Engineer: A loop arginine, met by both an aromatic ring and an acid from the binder, stands out at this site on bacterial PhnL, a subunit of alpha-D-ribose 1-methylphosphonate 5-triphosphate synthase.

The target sequence is: MTHESDSADLPTLRVRGVRKHFTLHLRDGRDLPVLHGVDLDAAAGECVALVGASGQGKSTLIKCLYGNYGVDSGSILLRTDGGEIDMARATPQQIIGLRERAIAYVSQFLRAVPRVPAIDVVAERLLQAHPVTADLGQTDAWQAAQEAAREEVAALFERLNLPRALWQLPPATFSGGEQQRVNIARGFILPSDLLLLDEPTASLDAANRRVVIQLIHEAKTRGATVIGIFHDEEVRDAVATRCVTLPAASAELETTR

The starting minibinder, 63 residues long, is: MRIYSDSDLILDYVNWYYQYKNESGDVRKLSDRRYEVRVAGYIYYVIANEFYDDVEVLDIKKA

This is the structural model for those sequences.
């Protein structure tokens, strides 16, 4: 039997030989190697969990995949509906464009503009993704788009058990767990090709951890590629397609640089 | 929890962007989100967002 739709098996993400160090200039320019030749493939619908001891560079890898860190060597090929790009060579403008739709990131800490209501922090993701919204700039059409986006966010906030009293308040005033639910909502509100999760459930109770598990499964079903760090083994085991340990700085990893 | 300062991260990004070989440099914050980087004999102006655990470079211009 022949299947014409097997292209879904092609990797969305191909990481090859990625190395990264930082230089601590206040300490006589001391080098701190962090990534030691990372190879990783991830396909549409996969969730790859990065496992291993703290300090193995898992969060550094996530930030390289997000385009927030440059790499010393290697390649990071990301395949999207807009084509393929090497994140290792992308410009800031290309990376910003990818983040508007193709890449979503739930960091350990909320990344929000001060003084913006929680519902609008999340709704902005939807508004920025639509190419026409920048040109609306105006009253009635833009207001309708904003109200529609807010309705989608409201439904997600209800799933995440965020009290309605908080929706119109800036998240800076929230508890860590409340801020994290806003952070999760922002990451999941818009379907993406690549979803990066850095300990997304660390501040959550059991009920909200279950909601995040459901959100991850929905993303996988829609064909998203998920790369995650999960401290909670039960969450990891519920969502991960497979686990990957990053190379350590051992003698067995001494290769060409 | 941060090993790397905002200046370390910004200098690292400029080194990467211009393909310098980990050149030493000076980073000075000019104002909110705006930095001056002196590296490899040149001056660069960087715009970056600051977060708890990171910076996010938005633009780089050679002076």

Analyst: The structures and every shift in binding are computed, with no measurement to confirm them. Each variant is made from the incumbent, the best design so far, and compared with it.

Engineer: Should I expect aspartate 12 to glutamate to leave binding intact, or change it?

Analyst: Change it, for the worse, by prediction. Asp12, on the binder's first helix, forms a salt bridge with target Lys20 and rests against target Phe22. Glutamate keeps the charge but adds a carbon, and the variant cannot be placed reliably, so reach may matter here.

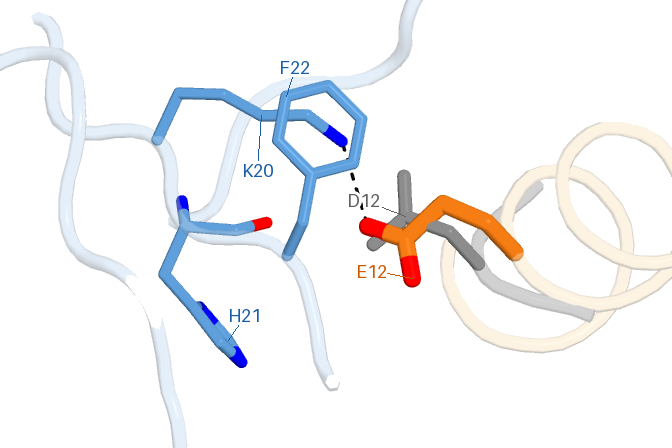
Aspartate 12 to glutamate, with the old side chain gray, the new one orange, and target Lys20, His21 and Phe22 blue. Each close-up shows one of several predicted models, with close polar atoms joined by dashes; some don't hold up in repeat predictions, and the text doesn't count them.

Engineer: Rate tyrosine 52 to glutamate as positive, negative or null for affinity.

Analyst: Positive, the prediction says, and it becomes the incumbent. Both side chains lie against target Phe109 from a binder loop, so that contact does not explain the gain. Extra negative charge may suit the nearby target Lys63 and Arg111.

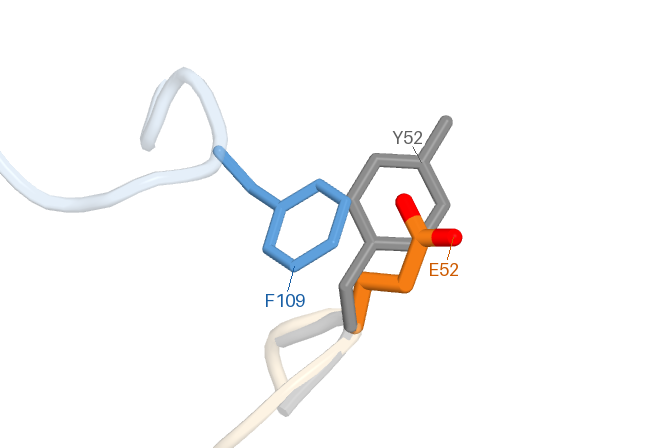
Tyrosine 52 to glutamate, beside target Phe109.

Engineer: What is the impact of asparagine 22 to aspartate together with glutamate 52 to asparagine?

Analyst: Predicted binding strength decreases. Binder loop residue 22 trades glancing contact with target Thr23, His25 and Asp31 for a hydrogen bond to target His21, while Asn52 keeps little of the contact with target Phe109. That weakening, or the lost charge, could be responsible, but neither replacement is isolated.

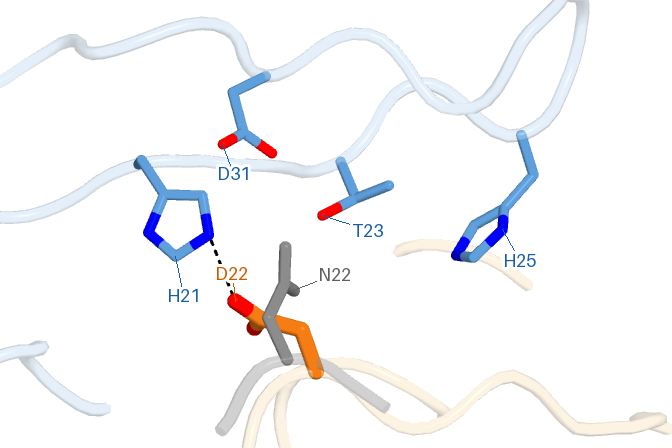
Asparagine 22 to aspartate, with target His21, Thr23, His25 and Asp31.

Engineer: With aspartate 8 to glutamate, is binding tightened or loosened?

Analyst: Tightened, by the look of the model, and this is carried forward. From the first helix, Asp8 only brushes target residues 23 to 26. Glu8 sits against target Leu26 and forms a salt bridge with target Arg27, presumably thanks to its extra reach. The backbones of binder Ile3 and Asn22 also gain hydrogen bonds to that loop.

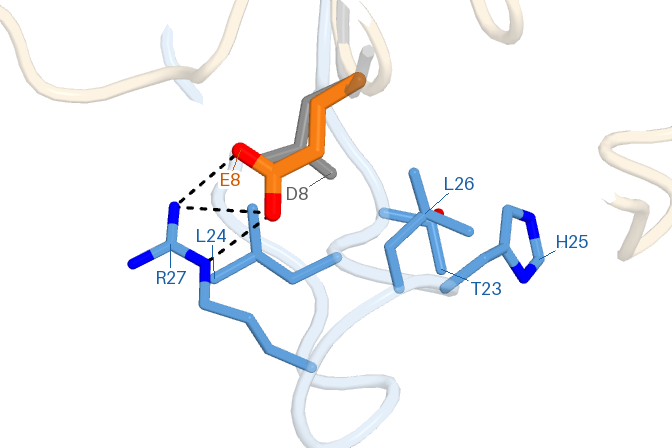
Aspartate 8 to glutamate, along target Thr23 to Arg27.

Engineer: Summarise the binding consequence of phenylalanine 51 to aspartate.

Analyst: Greatly reduced binding is predicted. The binder's loop Phe51 lies against target Arg111, and with aspartate no dependable bound arrangement emerges. Although an acid can pair with arginine, this spot seems to prefer a broad ring.

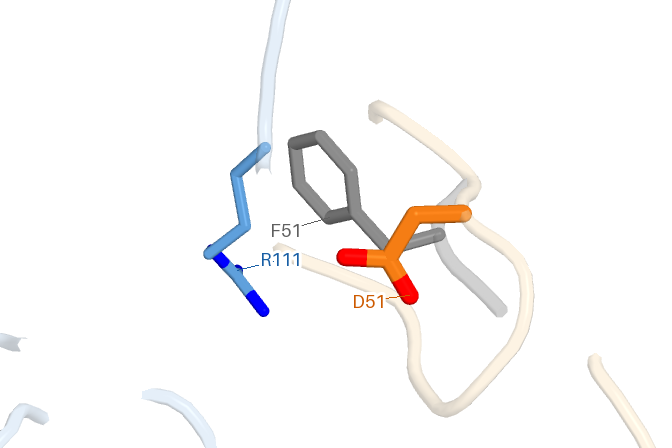
Phenylalanine 51 to aspartate, overlaid on the earlier design's pose near target Arg111.

Engineer: Gain, loss or no change from isoleucine 3 to threonine?

Analyst: Essentially no change is expected, so Ile3 stays. Threonine loses contact with target Gln56 but keeps this loop's hydrogen bond to target Arg27. That bond uses the binder's backbone, which may explain the tolerance.

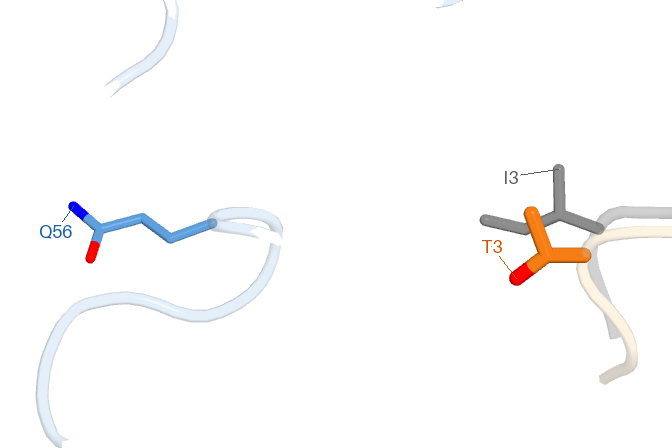
Isoleucine 3 to threonine, near target Gln56.

Engineer: Should glutamate 23 to asparagine leave binding intact, or change it?

Analyst: Leave it about intact, as modelled. Binder loop residue Glu23 grazes target His25, whereas Asn23 makes a backbone hydrogen bond to it. That is not enough to displace the incumbent.

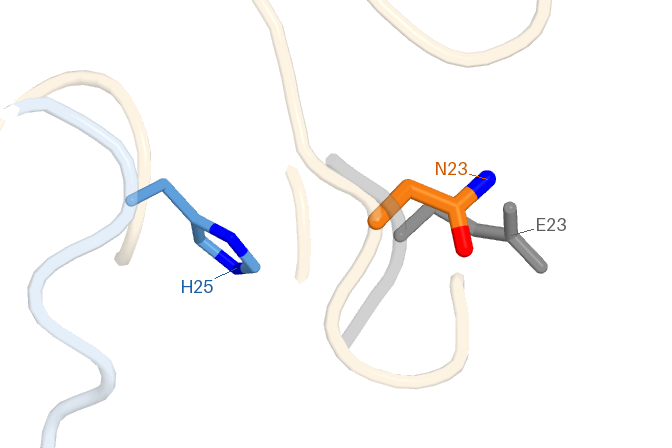
Glutamate 23 to asparagine, beside target His25.

Engineer: How would you rate glutamate 23 to aspartate for affinity?

Analyst: Null, most likely, on the prediction, and Glu23 remains. The same backbone bond to target His25 appears, and binder Tyr13 meets target Pro92. Across these variants, neither charge nor length seems important at position 23.

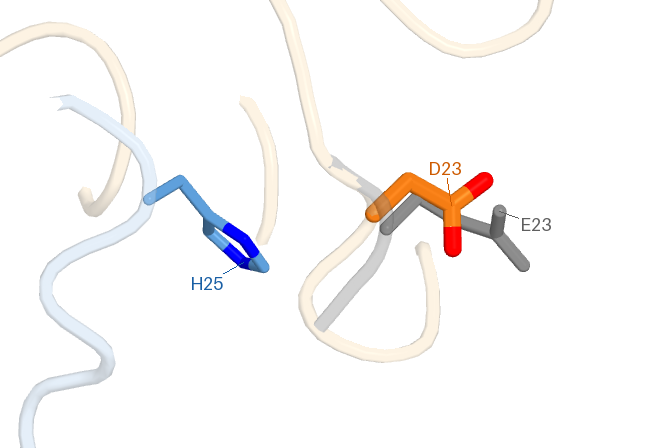
Glutamate 23 to aspartate, beside target His25.

Engineer: Identify the impact of tyrosine 17 to arginine.

Analyst: Computed binding strength falls sharply. Tyr17, on the first helix, covers target Thr91 and Pro92. Arginine retains only the proline, and binder Ile3 loses target Gln56. A flexible, charged chain probably covers this patch less well than a flat ring.

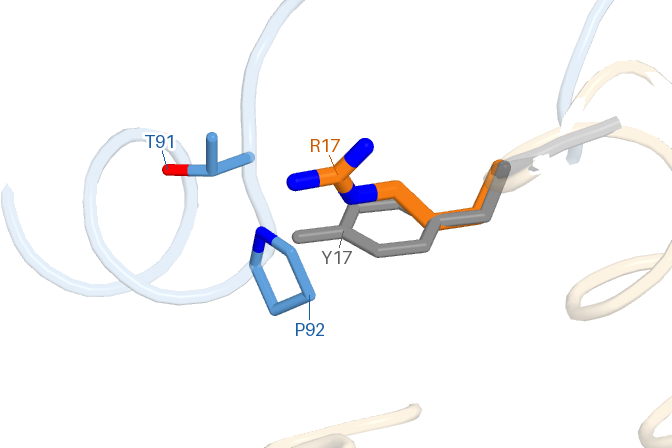
Tyrosine 17 to arginine, with target Thr91 and Pro92.

Engineer: Does tryptophan 16 to leucine tighten or loosen binding?

Analyst: It loosens it greatly in the model. From the same helix, Trp16 lies over target Gly70, Val71 and Ala88, and hydrogen bonds to the alanine's backbone. Leucine touches target Gly70, Val71 and Asp72 but loses both links to Ala88. It is smaller and has no side-chain donor, which plausibly explains the drop.

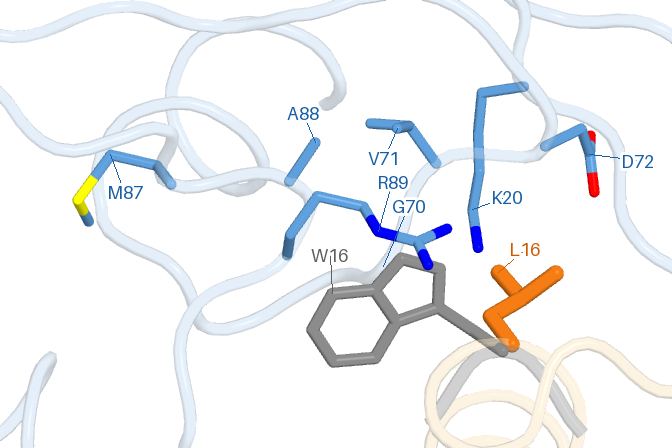
Tryptophan 16 to leucine, among target residues including Gly70, Val71, Asp72 and Ala88.

Engineer: What is the consequence of valine 57 to isoleucine?

Analyst: Predicted binding is about unaltered, and valine stays. On the binder's fourth strand, valine skims target Pro92 and isoleucine skims target Arg99. The added methyl group apparently finds little to engage.

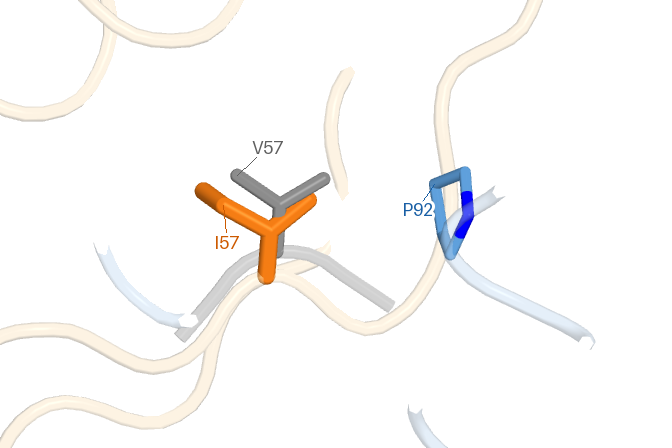
Valine 57 to isoleucine, near target Pro92.

Engineer: Gain, loss or no change from aspartate 54 to glutamate plus valine 57 to asparagine?

Analyst: A large predicted loss. Binder loop residue Asp54 touches target Lys63, hydrogen bonds to target Asn68 and pairs with target Arg111, while Val57 is peripheral. The variant has no trustworthy placement. A longer acid might upset that network, or asparagine might weaken the strand, and the two cannot be separated here.

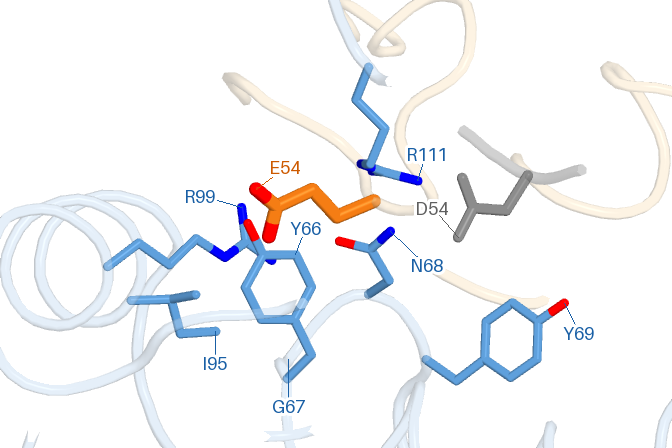
Aspartate 54 to glutamate, overlaid on the earlier design's pose among target residues including Asn68, Tyr69, Arg99 and Arg111.

Engineer: Should asparagine 22 to alanine with aspartate 59 to threonine leave binding intact, or change it?

Analyst: Expect a change for the worse. Ala22 keeps a backbone hydrogen bond to target His25 but loses those asparagine now makes to target His21 and Thr23. On the fourth strand, Thr59 gives up aspartate's bond to target Gln93. Either loss could contribute.

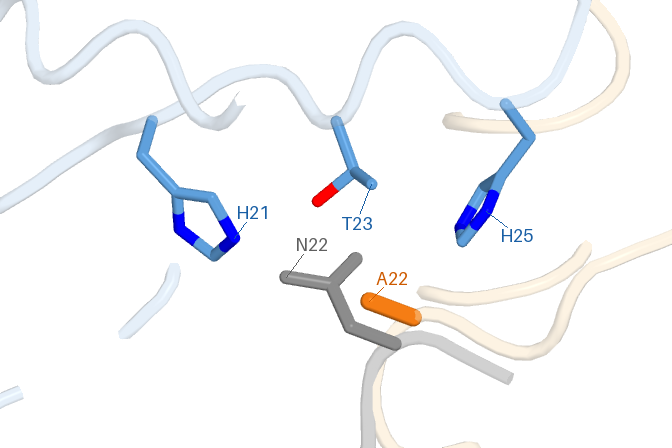
Asparagine 22 to alanine, with target His21, Thr23 and His25.

Engineer: Rate tyrosine 4 to histidine for affinity.

Analyst: Negative, as computed. Binder loop residue Tyr4 rests on target Phe22 and Leu24, while the smaller, more polar histidine keeps only Phe22. Binder Ile3 and Glu8 also lose their bonds to target Arg27, suggesting that tyrosine helps position this end of the binder.

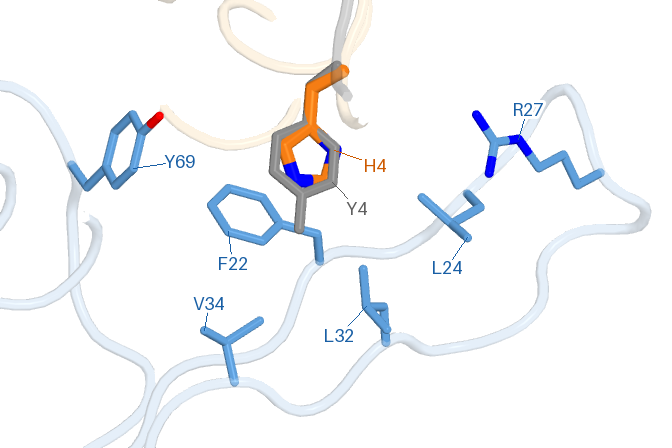
Tyrosine 4 to histidine, with target residues including Phe22, Leu24 and Arg27.

Engineer: Identify the impact of phenylalanine 51 to leucine.

Analyst: Predicted binding strength decreases steeply. Leucine still lies against target Arg111, as phenylalanine does, but binder Asp53 and Asp54 both lose their salt bridges to that arginine. With aspartate also faring badly here, the likely reading is that a flat aromatic face holds the arginine where those acids can reach it.

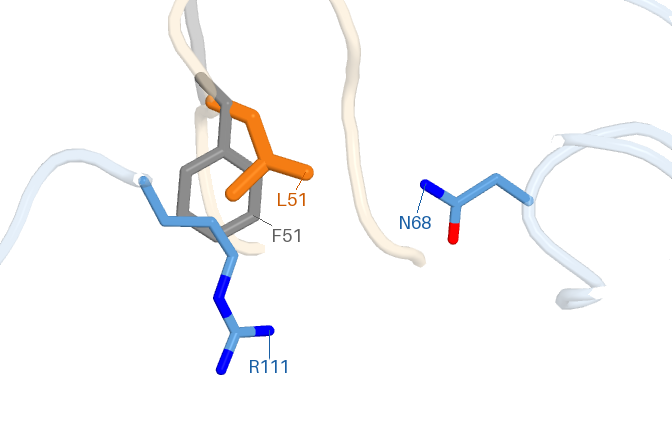
Phenylalanine 51 to leucine, with target Asn68 and Arg111.

Engineer: With tyrosine 4 to glutamate and serine 7 to alanine, is binding tightened or loosened?

Analyst: Loosened, as modelled. Glu4 leaves the hydrophobic patch of target Phe22 and Leu24, and Ala7, on the first helix, loses serine's faint touch on target Leu26. Binder Glu8 gains hydrogen bonds to the backbone of target His25 and Leu26, but the bonds to target Arg27 again disappear. The resemblance to the histidine variant points toward the missing tyrosine, without clearing alanine.

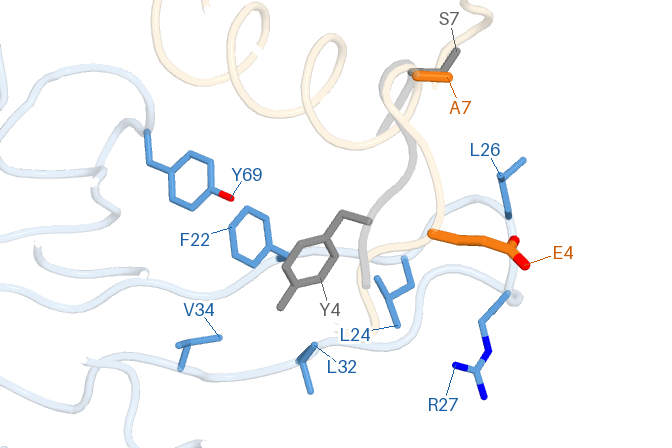
Tyrosine 4 to glutamate and serine 7 to alanine, with target residues including Phe22, Leu24, Leu26 and Arg27.

Engineer: Summarise the binding consequence of serine 24 to proline with tyrosine 42 to histidine.

Analyst: Enhanced binding is predicted, and both replacements enter the incumbent. In its binder loop, Pro24 rests on target His25 just as serine does, and neither side chain at position 42, on the third strand, keeps any lasting hold on the target. The contacts do not explain the gain. Proline might stiffen the loop, but either replacement could be responsible.

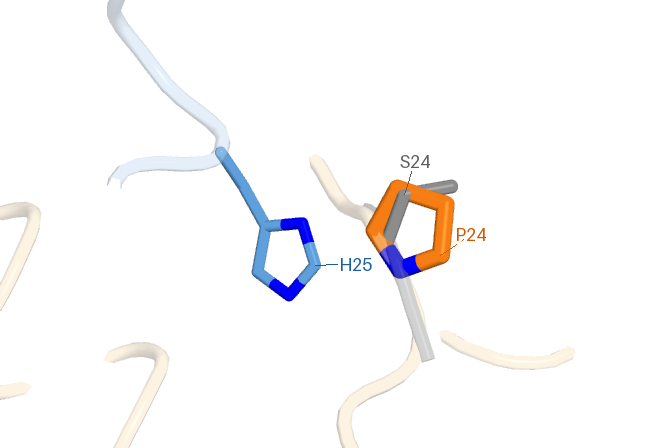
Serine 24 to proline, beside target His25.

Engineer: Gain, loss or no change from aspartate 12 to valine?

Analyst: A large computed loss. Asp12 pairs with target Lys20 and leans on target Phe22, whereas the valine variant cannot be positioned with any certainty. Valine has no charge and tends to sit poorly in helices. Taken with the glutamate variant, this suggests that both charge and length matter.

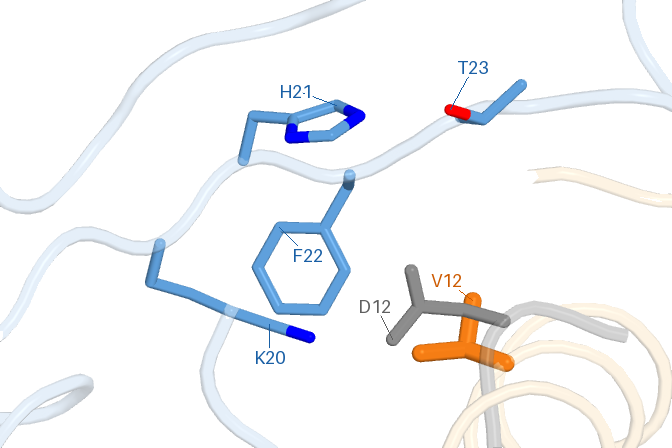
Aspartate 12 to valine, with target Lys20, His21, Phe22 and Thr23.

Engineer: Which design comes out best overall?

Analyst: The one carrying aspartate 8 to glutamate, serine 24 to proline, tyrosine 42 to histidine and tyrosine 52 to glutamate. It is predicted to bind far better than the starting design, and its interface is modelled with confidence.

Its sequence is: MRIYSDSELILDYVNWYYQYKNEPGDVRKLSDRRYEVRVAGHIYYVIANEFEDDVEVLDIKKA

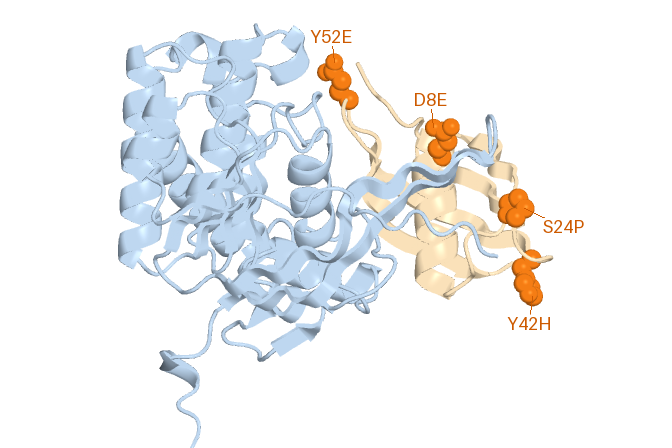
The whole final complex, with the target pale blue, the binder pale orange, and side chains that differ from the start as orange spheres.

Engineer: What does this target want from a binder?

Analyst: The predictions favor aromatic rings interspersed with well-placed acids. Along the binder's first helix, that means Trp16 reaching target Ala88, Tyr17 covering target Thr91 and Pro92, a short acid at position 12 for target Lys20, and a longer one at position 8 for target Arg27. Just before the helix, Tyr4 suits target Phe22 and Leu24.

Around target Arg111, they favor binder Phe51 followed by an acidic run, with Glu52 beside target Phe109 and Asp53, Asp54 and Glu56 pairing with the arginine. Binder Asn22 and Asp59 supply hydrogen bonds that look worth keeping, though their evidence, like that for Asp54, Pro24 and His42, comes from paired replacements. Positions 3, 23 and 57 tolerate the modest changes tried.

The predictions argue against giving up the large rings at 4, 16, 17 and 51, and against lengthening or neutralising Asp12. On this surface, they favor side chains that match in shape and reach as well as in charge or hydrophobicity.